Client: My target is ribose-5-phosphate isomerase A: MDAKLNACMGAMKYLKDGMVLGLGTGSTVFHFINLVGEKMKKGKKFVCVATSFDTEMLAKKNGIPIVSLDQVSKIDLAVDGADMVAKDYVLKGGGGALAREKVVDYFAEKFLVVIDEGKLKAKSYPVVVECLPFAYSTVMKELERMGARPKLRTGGGKVGPVVSDNGNFLLDCEMKITNAKKMEQDINSIPGVVENGIFTRFSKVIVGTETGFREL

My starting minibinder has 72 residues: QKLVVELPMNNGKPHKDGESSSNVAHFEFDFSDEDKEDIKDFAEFFIEALKERGASPEQIEELRKLFEEVMQ

Computed backbone of the complex, before any changes:
Amino acid sequence: MDAKLNACMGAMKYLKDGMVLGLGTGSTVFHFINLVGEKMKKGKKFVCVATSFDTEMLAKKNGIPIVSLDQVSKIDLAVDGADMVAKDYVLKGGGGALAREKVVDYFAEKFLVVIDEGKLKAKSYPVVVECLPFAYSTVMKELERMGARPKLRTGGGKVGPVVSDNGNFLLDCEMKITNAKKMEQDINSIPGVVENGIFTRFSKVIVGTETGFREL
Amino acid sequence: QKLVVELPMNNGKPHKDGESSSNVAHFEFDFSDEDKEDIKDFAEFFIEALKERGASPEQIEELRKLFEEVMQ
């Protein structure tokens, strides 16, 4: 709890009045969104783009107006979490928002990753792949050729496949990451893949602990 | 250009914290690209957040001096 808030506290250093912000998805970014809302109550002005319906709903609760991505020509700062952080990549997609997240985060002038320190200690995490529903079995076969063990994500309060905010299926892929940039590109080259959870482009990682934060 | 701030966190009233007075908060920031207004805005936010966590007036004054030095 304090670690996630502390990471987001560190991200506030990068916030400037008048910025266009990309707001990530998940329990860590929850705190950043609350802090942005507090700044707006005190008169700061931001234009914000969400990475999920969950983020849009949370922003509304905090009095943060959300515009659609097509209404902005730039994003000054994006703040988002991660499921695992390695030296030269992060893994995202546990919350199923990776496709919109990558669009927003990679478009931003500065993309900050905010994590609690447990995400540095994670030894593995599945590579999440978002794919067109009609192609899911073909995409799974191609991922198997690459050495992955893909599994269609199901459940989450209903029977059958989980459906992303974009209407797509999610594959949770056990796979070894040996060259993150190449693997990110290769997965996206499979017809039917929309996006994958290997993120190799980010500006800073801010790590929260129970007692503070630091930048990597 | 890293600024490192370490503060004892269980400081203040002696009746409760006599058992654990050595819990030290640790904050690191890098002010490479920020202008003076950005640093000032963050400093105000950061100092207020630490007041809410029980930082002493002496700790707050030390923080103000540190941020003033960074802005120069």

What is the site like?

Consultant: The binder's second strand pairs with the target backbone at Thr211 and Phe213. Its first helix lays Phe42, Phe45 and Phe46 over a hydrophobic patch formed by target Met9, Met12, Leu35 and Phe213, while acidic binder residues meet the surrounding lysines. All structures and binding outcomes here are computed predictions, not measurements.

Client: Would D30G/F42D/F46L leave binding unaffected?

Consultant: No, predicted binding drops sharply, and no reliable pose emerges. Binder Phe42 rests on target Met12 and Lys13, and Phe46 on Met9 and Phe213. A charge and a smaller side chain probably spoil that packing, while Gly30 cannot keep the salt bridge to target Lys204.

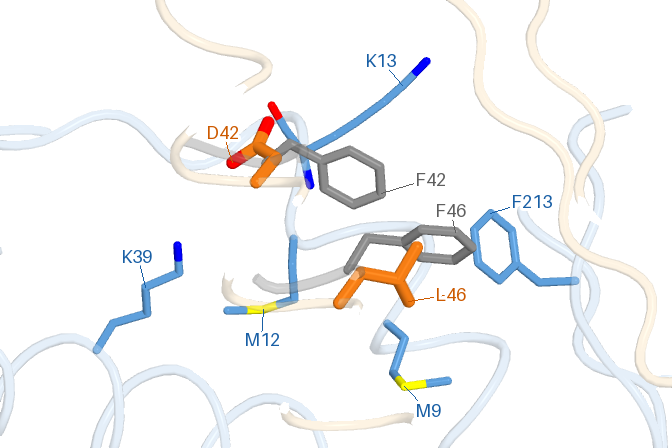
F42D/F46L near target Met9, Met12, Lys13 and Phe213, with old side chains gray, new ones orange and target residues blue. Here and below, any dashes link polar atoms that lie close in one sampled model; some don't hold up in repeat predictions, and the text doesn't count them.

Client: Is F31D/F45L an upgrade over the template, our best design so far?

Consultant: No, it's a large predicted downgrade, with the binder's placement uncertain. Binder Phe31 leans on target Lys13, and Phe45 spans target Met9, Met12, Leu35 and Lys39. Aspartate offers little nonpolar surface and leucine covers less than a ring, so either could be responsible.

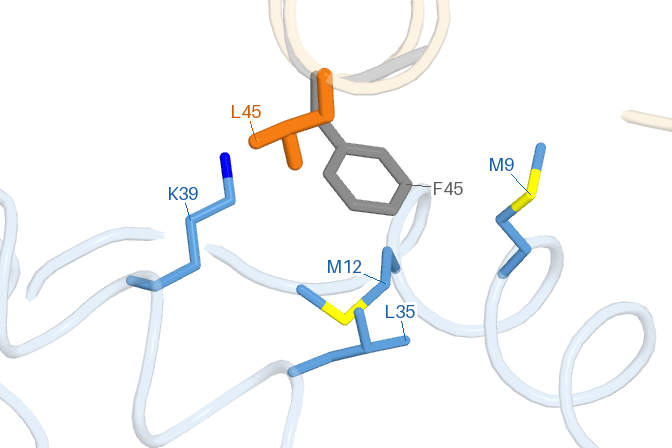
F45L overlaid on the template's pose, with target Met9, Met12, Leu35 and Lys39.

Client: Does binding rise after F31W/D41Y/F42K?

Consultant: No, it falls steeply in the prediction, which settles on no clear pose. Tyr41 gives up the salt bridge to target Lys44, and Lys42 puts a positive charge where the binder's ring meets target Met12 and Lys13. Both seem ill suited to a lysine-rich surface.

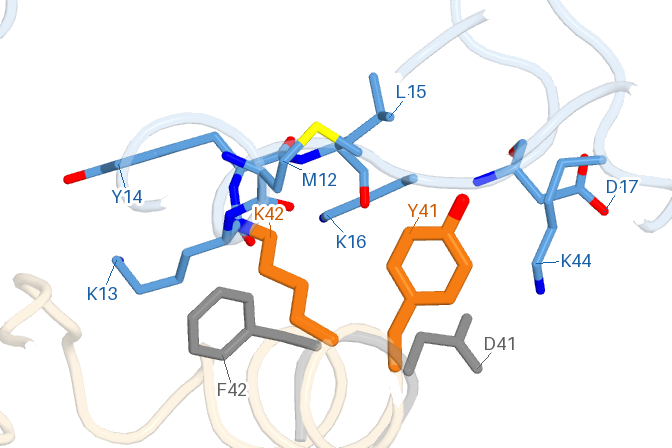
D41Y/F42K overlaid on the template's pose, with target Met12, Lys13 and Lys44.

Client: Would ordering A25V/F42Y/F46Q give me a better binder?

Consultant: No, expect a much worse one, without a dependable pose. Binder Ala25 only grazes target Thr211. The other two mutations bring polar groups toward target Met9, Met12 and Phe213, where burying them is plausibly costly, though their effects aren't separated.

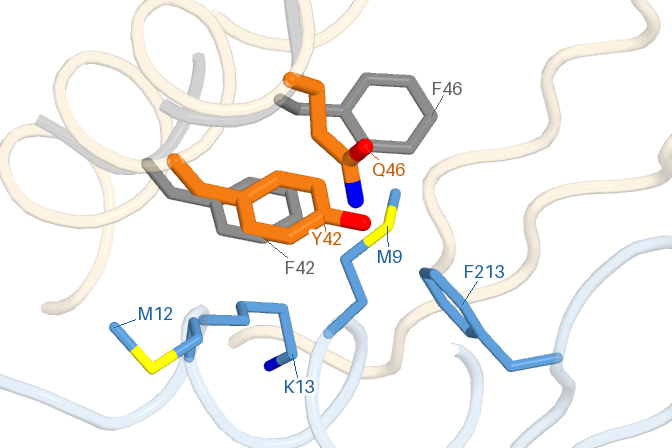
F42Y/F46Q overlaid on the template's pose, with target Met9, Met12, Lys13 and Phe213.

Client: Is A25M/F29I predicted to be the better binder?

Consultant: Yes, predicted better, so it becomes the template. The longer Met25 settles against target Thr211. Ile29 keeps target Phe213 but leaves Lys13, against which binder Glu34 now packs, and binder Asp41 loses its bridge to Lys44. A closer fit along the strand may explain the gain, but neither mutation earns sole credit.

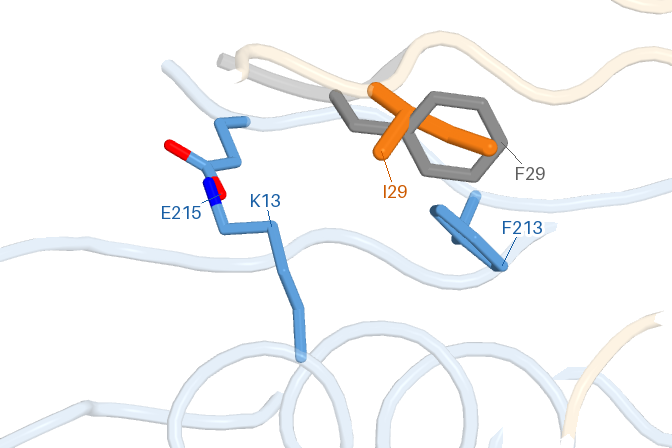
F29I with target Lys13, Phe213 and Glu215.

Client: Tell me whether I29L/F45M affects binding.

Consultant: It seems to: modelled binding weakens greatly. Leu29 still meets target Phe213, but Met45 retains only target Met12 and Lys39, losing Met9 and Leu35. This suggests that a flexible chain cannot replace the broad ring, even with the bridge to target Lys44 restored.

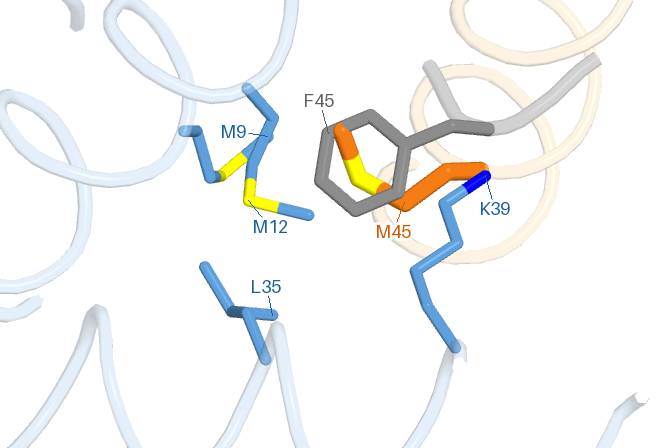
F45M with target Met9, Met12, Leu35 and Lys39.

Client: Is it true that V24T/D41E would leave binding unaffected?

Consultant: Yes, essentially unaffected in the prediction, so the template stays. Thr24 skims target Thr211 as valine does. Glu41 reaches target Lys44 for a salt bridge, and binder Arg53 gains contact with target Met1. Such bridges often add little because water competes for the charges.

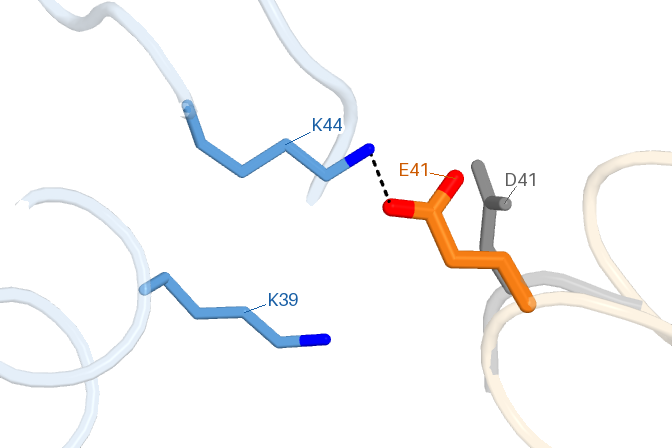
D41E with target Lys39 and Lys44.

Client: Is H26E/I29G/E48D an upgrade?

Consultant: No, it's a severe computed downgrade, with no trustworthy pose. Binder His26 bonds through its backbone, and Glu48 hardly reaches target Lys42. Gly29 is the likeliest culprit, since it removes the side chain covering target Phe213 and tends to loosen strands.

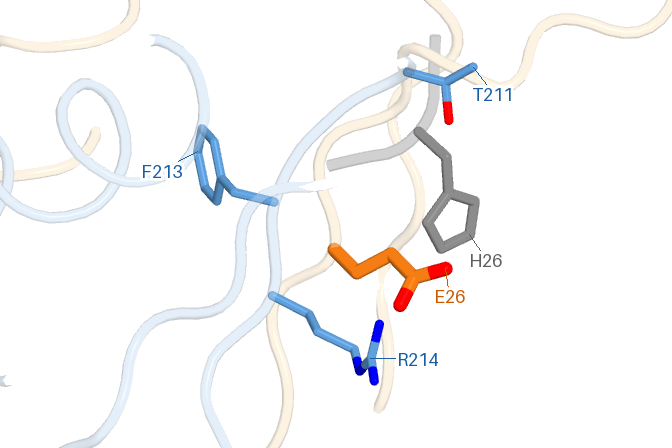
H26E overlaid on the template's pose, with target Thr211, Phe213 and Arg214.

Client: Determine whether binding rises after P14V/E34Q/E52K.

Consultant: No, predicted binding stays flat. Gln34 loses the salt bridge to target Lys13 but still lies against it, hinting that the charge is dispensable. Val14 makes no lasting contact, Lys52 brushes target Glu38, and the binder's own Met9 picks up target Thr211.

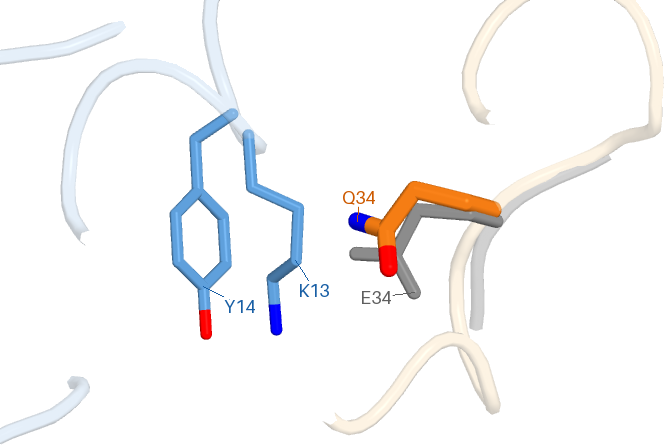
E34Q with target Lys13 and Tyr14.

Client: Would ordering I29A/F42L/E48L give me a better binder?

Consultant: No, a far worse one is predicted, its pose unresolved. Ala29 offers less to target Phe213, and Leu42 less to target Met12 and Lys13, while Leu48 removes an acid near target Lys42. Hydrophobic character alone may be insufficient when the packing side chains shrink.

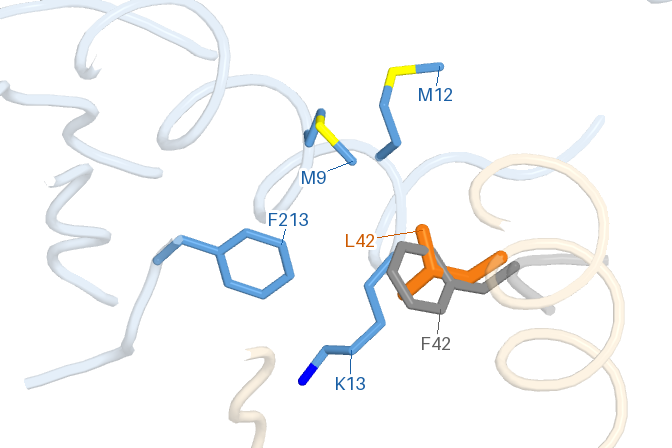
F42L overlaid on the template's pose, with target Met9, Met12, Lys13 and Phe213.

Client: Is F31W/E34G predicted to be the better binder?

Consultant: No, predicted worse. Trp31 keeps contact with target Lys13, but Gly34 loses both packing and charge pairing there. That loss may outweigh the regained bridge between binder Asp41 and target Lys44, although the bulkier tryptophan could contribute.

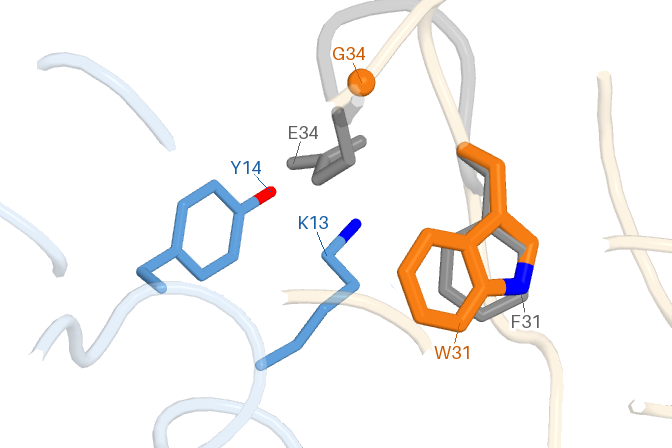
F31W/E34G with target Lys13 and Tyr14.

Client: Tell me whether H26E/E34M/E48D affects binding.

Consultant: It doesn't appear to in the prediction. Glu26 preserves the backbone hydrogen bonds to target Thr211 and Phe213. Met34 lies against target Lys13 without a salt bridge, and binder Phe31 loses that lysine, while Asp48 and Asp41 pair with target Lys42 and Lys44. Since H26E and E48D are tolerated here, suspicion of the earlier I29G grows.

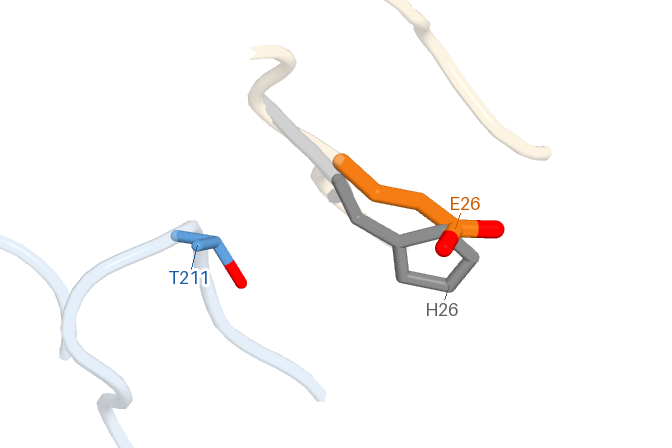
H26E with target Thr211.

Client: Would F45E/E48R leave binding unaffected?

Consultant: No, computed binding drops heavily, leaving no convincing pose. Glu45 puts a charge where the ring covers target Met9, Met12 and Leu35, probably a poor trade. Arg48 may also repel target Lys42.

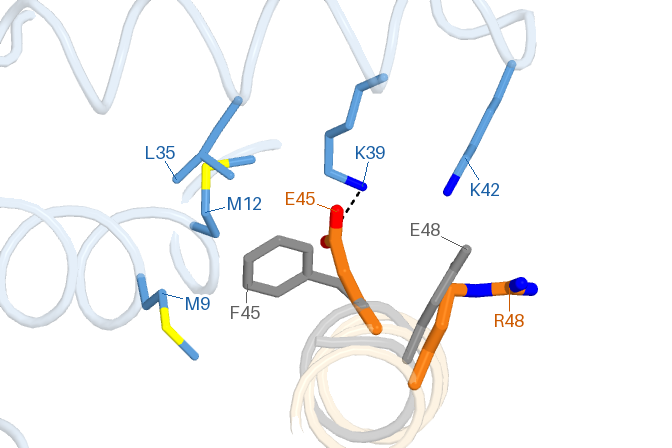
F45E/E48R with target Met9, Met12, Leu35, Lys39 and Lys42.

Client: Is S22D/D41E an upgrade over the template?

Consultant: No, it's a predicted sideways move. Binder position 22 sits in a loop with no persistent target contact before or after. Glu41 again bridges to target Lys44, with no evident benefit.

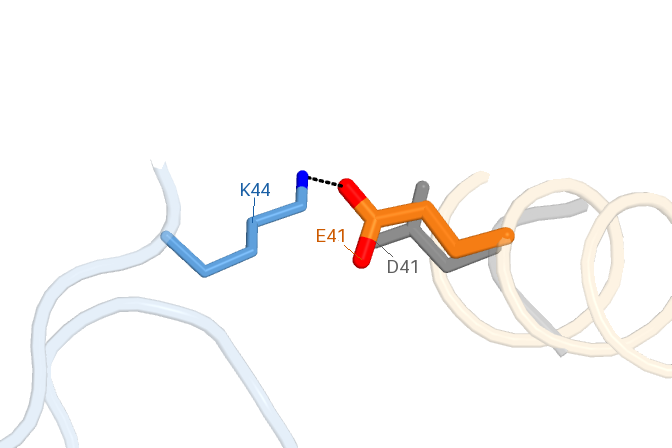
D41E with target Lys44.

Client: Does binding rise after D33E/E34Q/D41E?

Consultant: Yes, predicted binding rises, and this becomes the template. Binder Asp33 has no stable partner, whereas the longer Glu33 reaches from its loop to target Lys110 and Lys204. Gln34 stays against target Lys13, and Glu41 pairs with Lys44. Those two mutations also appear in neutral designs, which points toward D33E, but it is never tested alone.

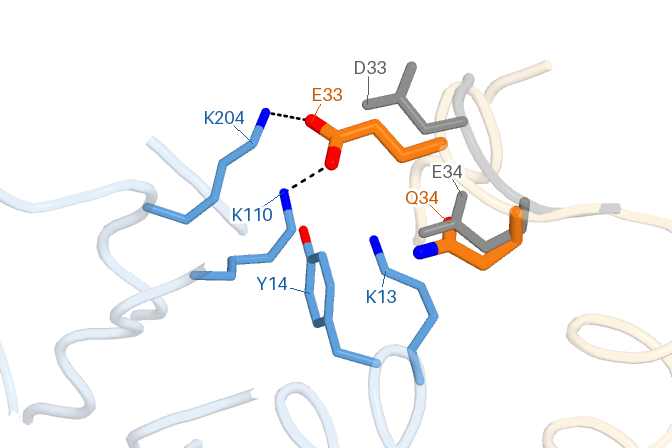
D33E/E34Q with target Lys13, Tyr14, Lys110 and Lys204.

Client: Would ordering K2L/V24T/D38E give me a better binder?

Consultant: No, expect an equivalent one. Glu38 reproduces aspartate's packing and salt bridge with target Lys16, so extra reach seems unnecessary there. Leu2 doesn't engage the target, and Thr24 only grazes target Thr211.

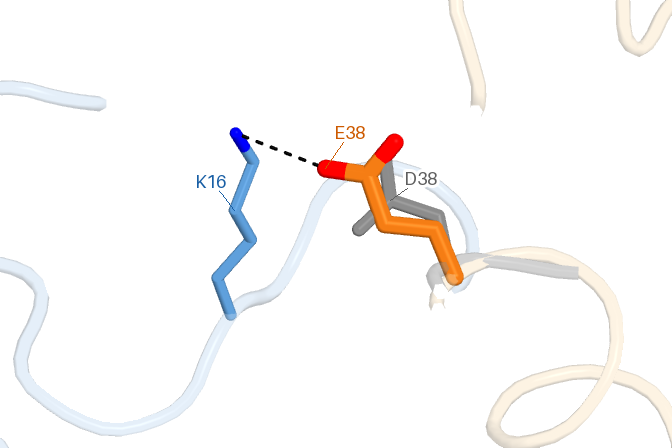
D38E with target Lys16.

Client: Which design comes out best overall?

Consultant: The one carrying A25M/F29I/D33E/E34Q/D41E, with a confidently modelled interface and far better predicted binding than the start: QKLVVELPMNNGKPHKDGESSSNVMHFEIDFSEQDKEDIKEFAEFFIEALKERGASPEQIEELRKLFEEVMQ

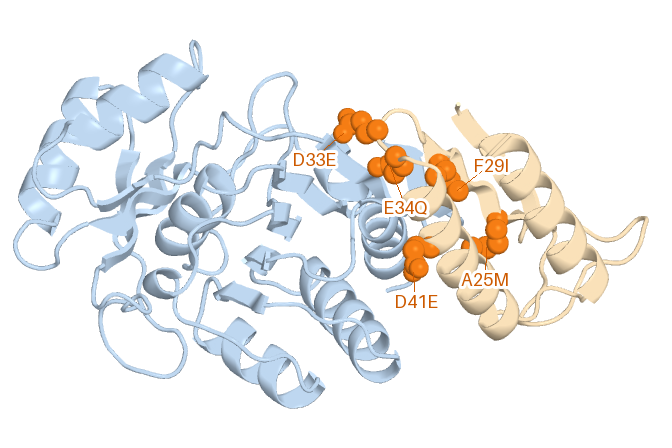
The final complex, with the target pale blue, the binder pale orange and side chains changed from the start as orange spheres.

Client: What does this target want from a binder?

Consultant: The predictions favor a paired strand beside an aromatic helix face. Binder positions 26 and 28 supply backbone hydrogen bonds, Phe27 and Ile29 cover target Phe213, and Met25 meets target Thr211. Phenylalanines at binder 42, 45 and 46 cover the hydrophobic patch. Every design replacing one fares far worse, though always alongside other mutations.

Around that core, they favor side chains at binder 31 and 34 that pack against target Lys13, with no charge required at 34. Acids at binder 33, 38 and 41 suit the ring of lysines, with glutamate giving useful reach at 33, although an extra salt bridge doesn't guarantee a gain. They argue against smaller, polar or charged replacements for the helix phenylalanines, tiny residues at 29, and glycine at 34.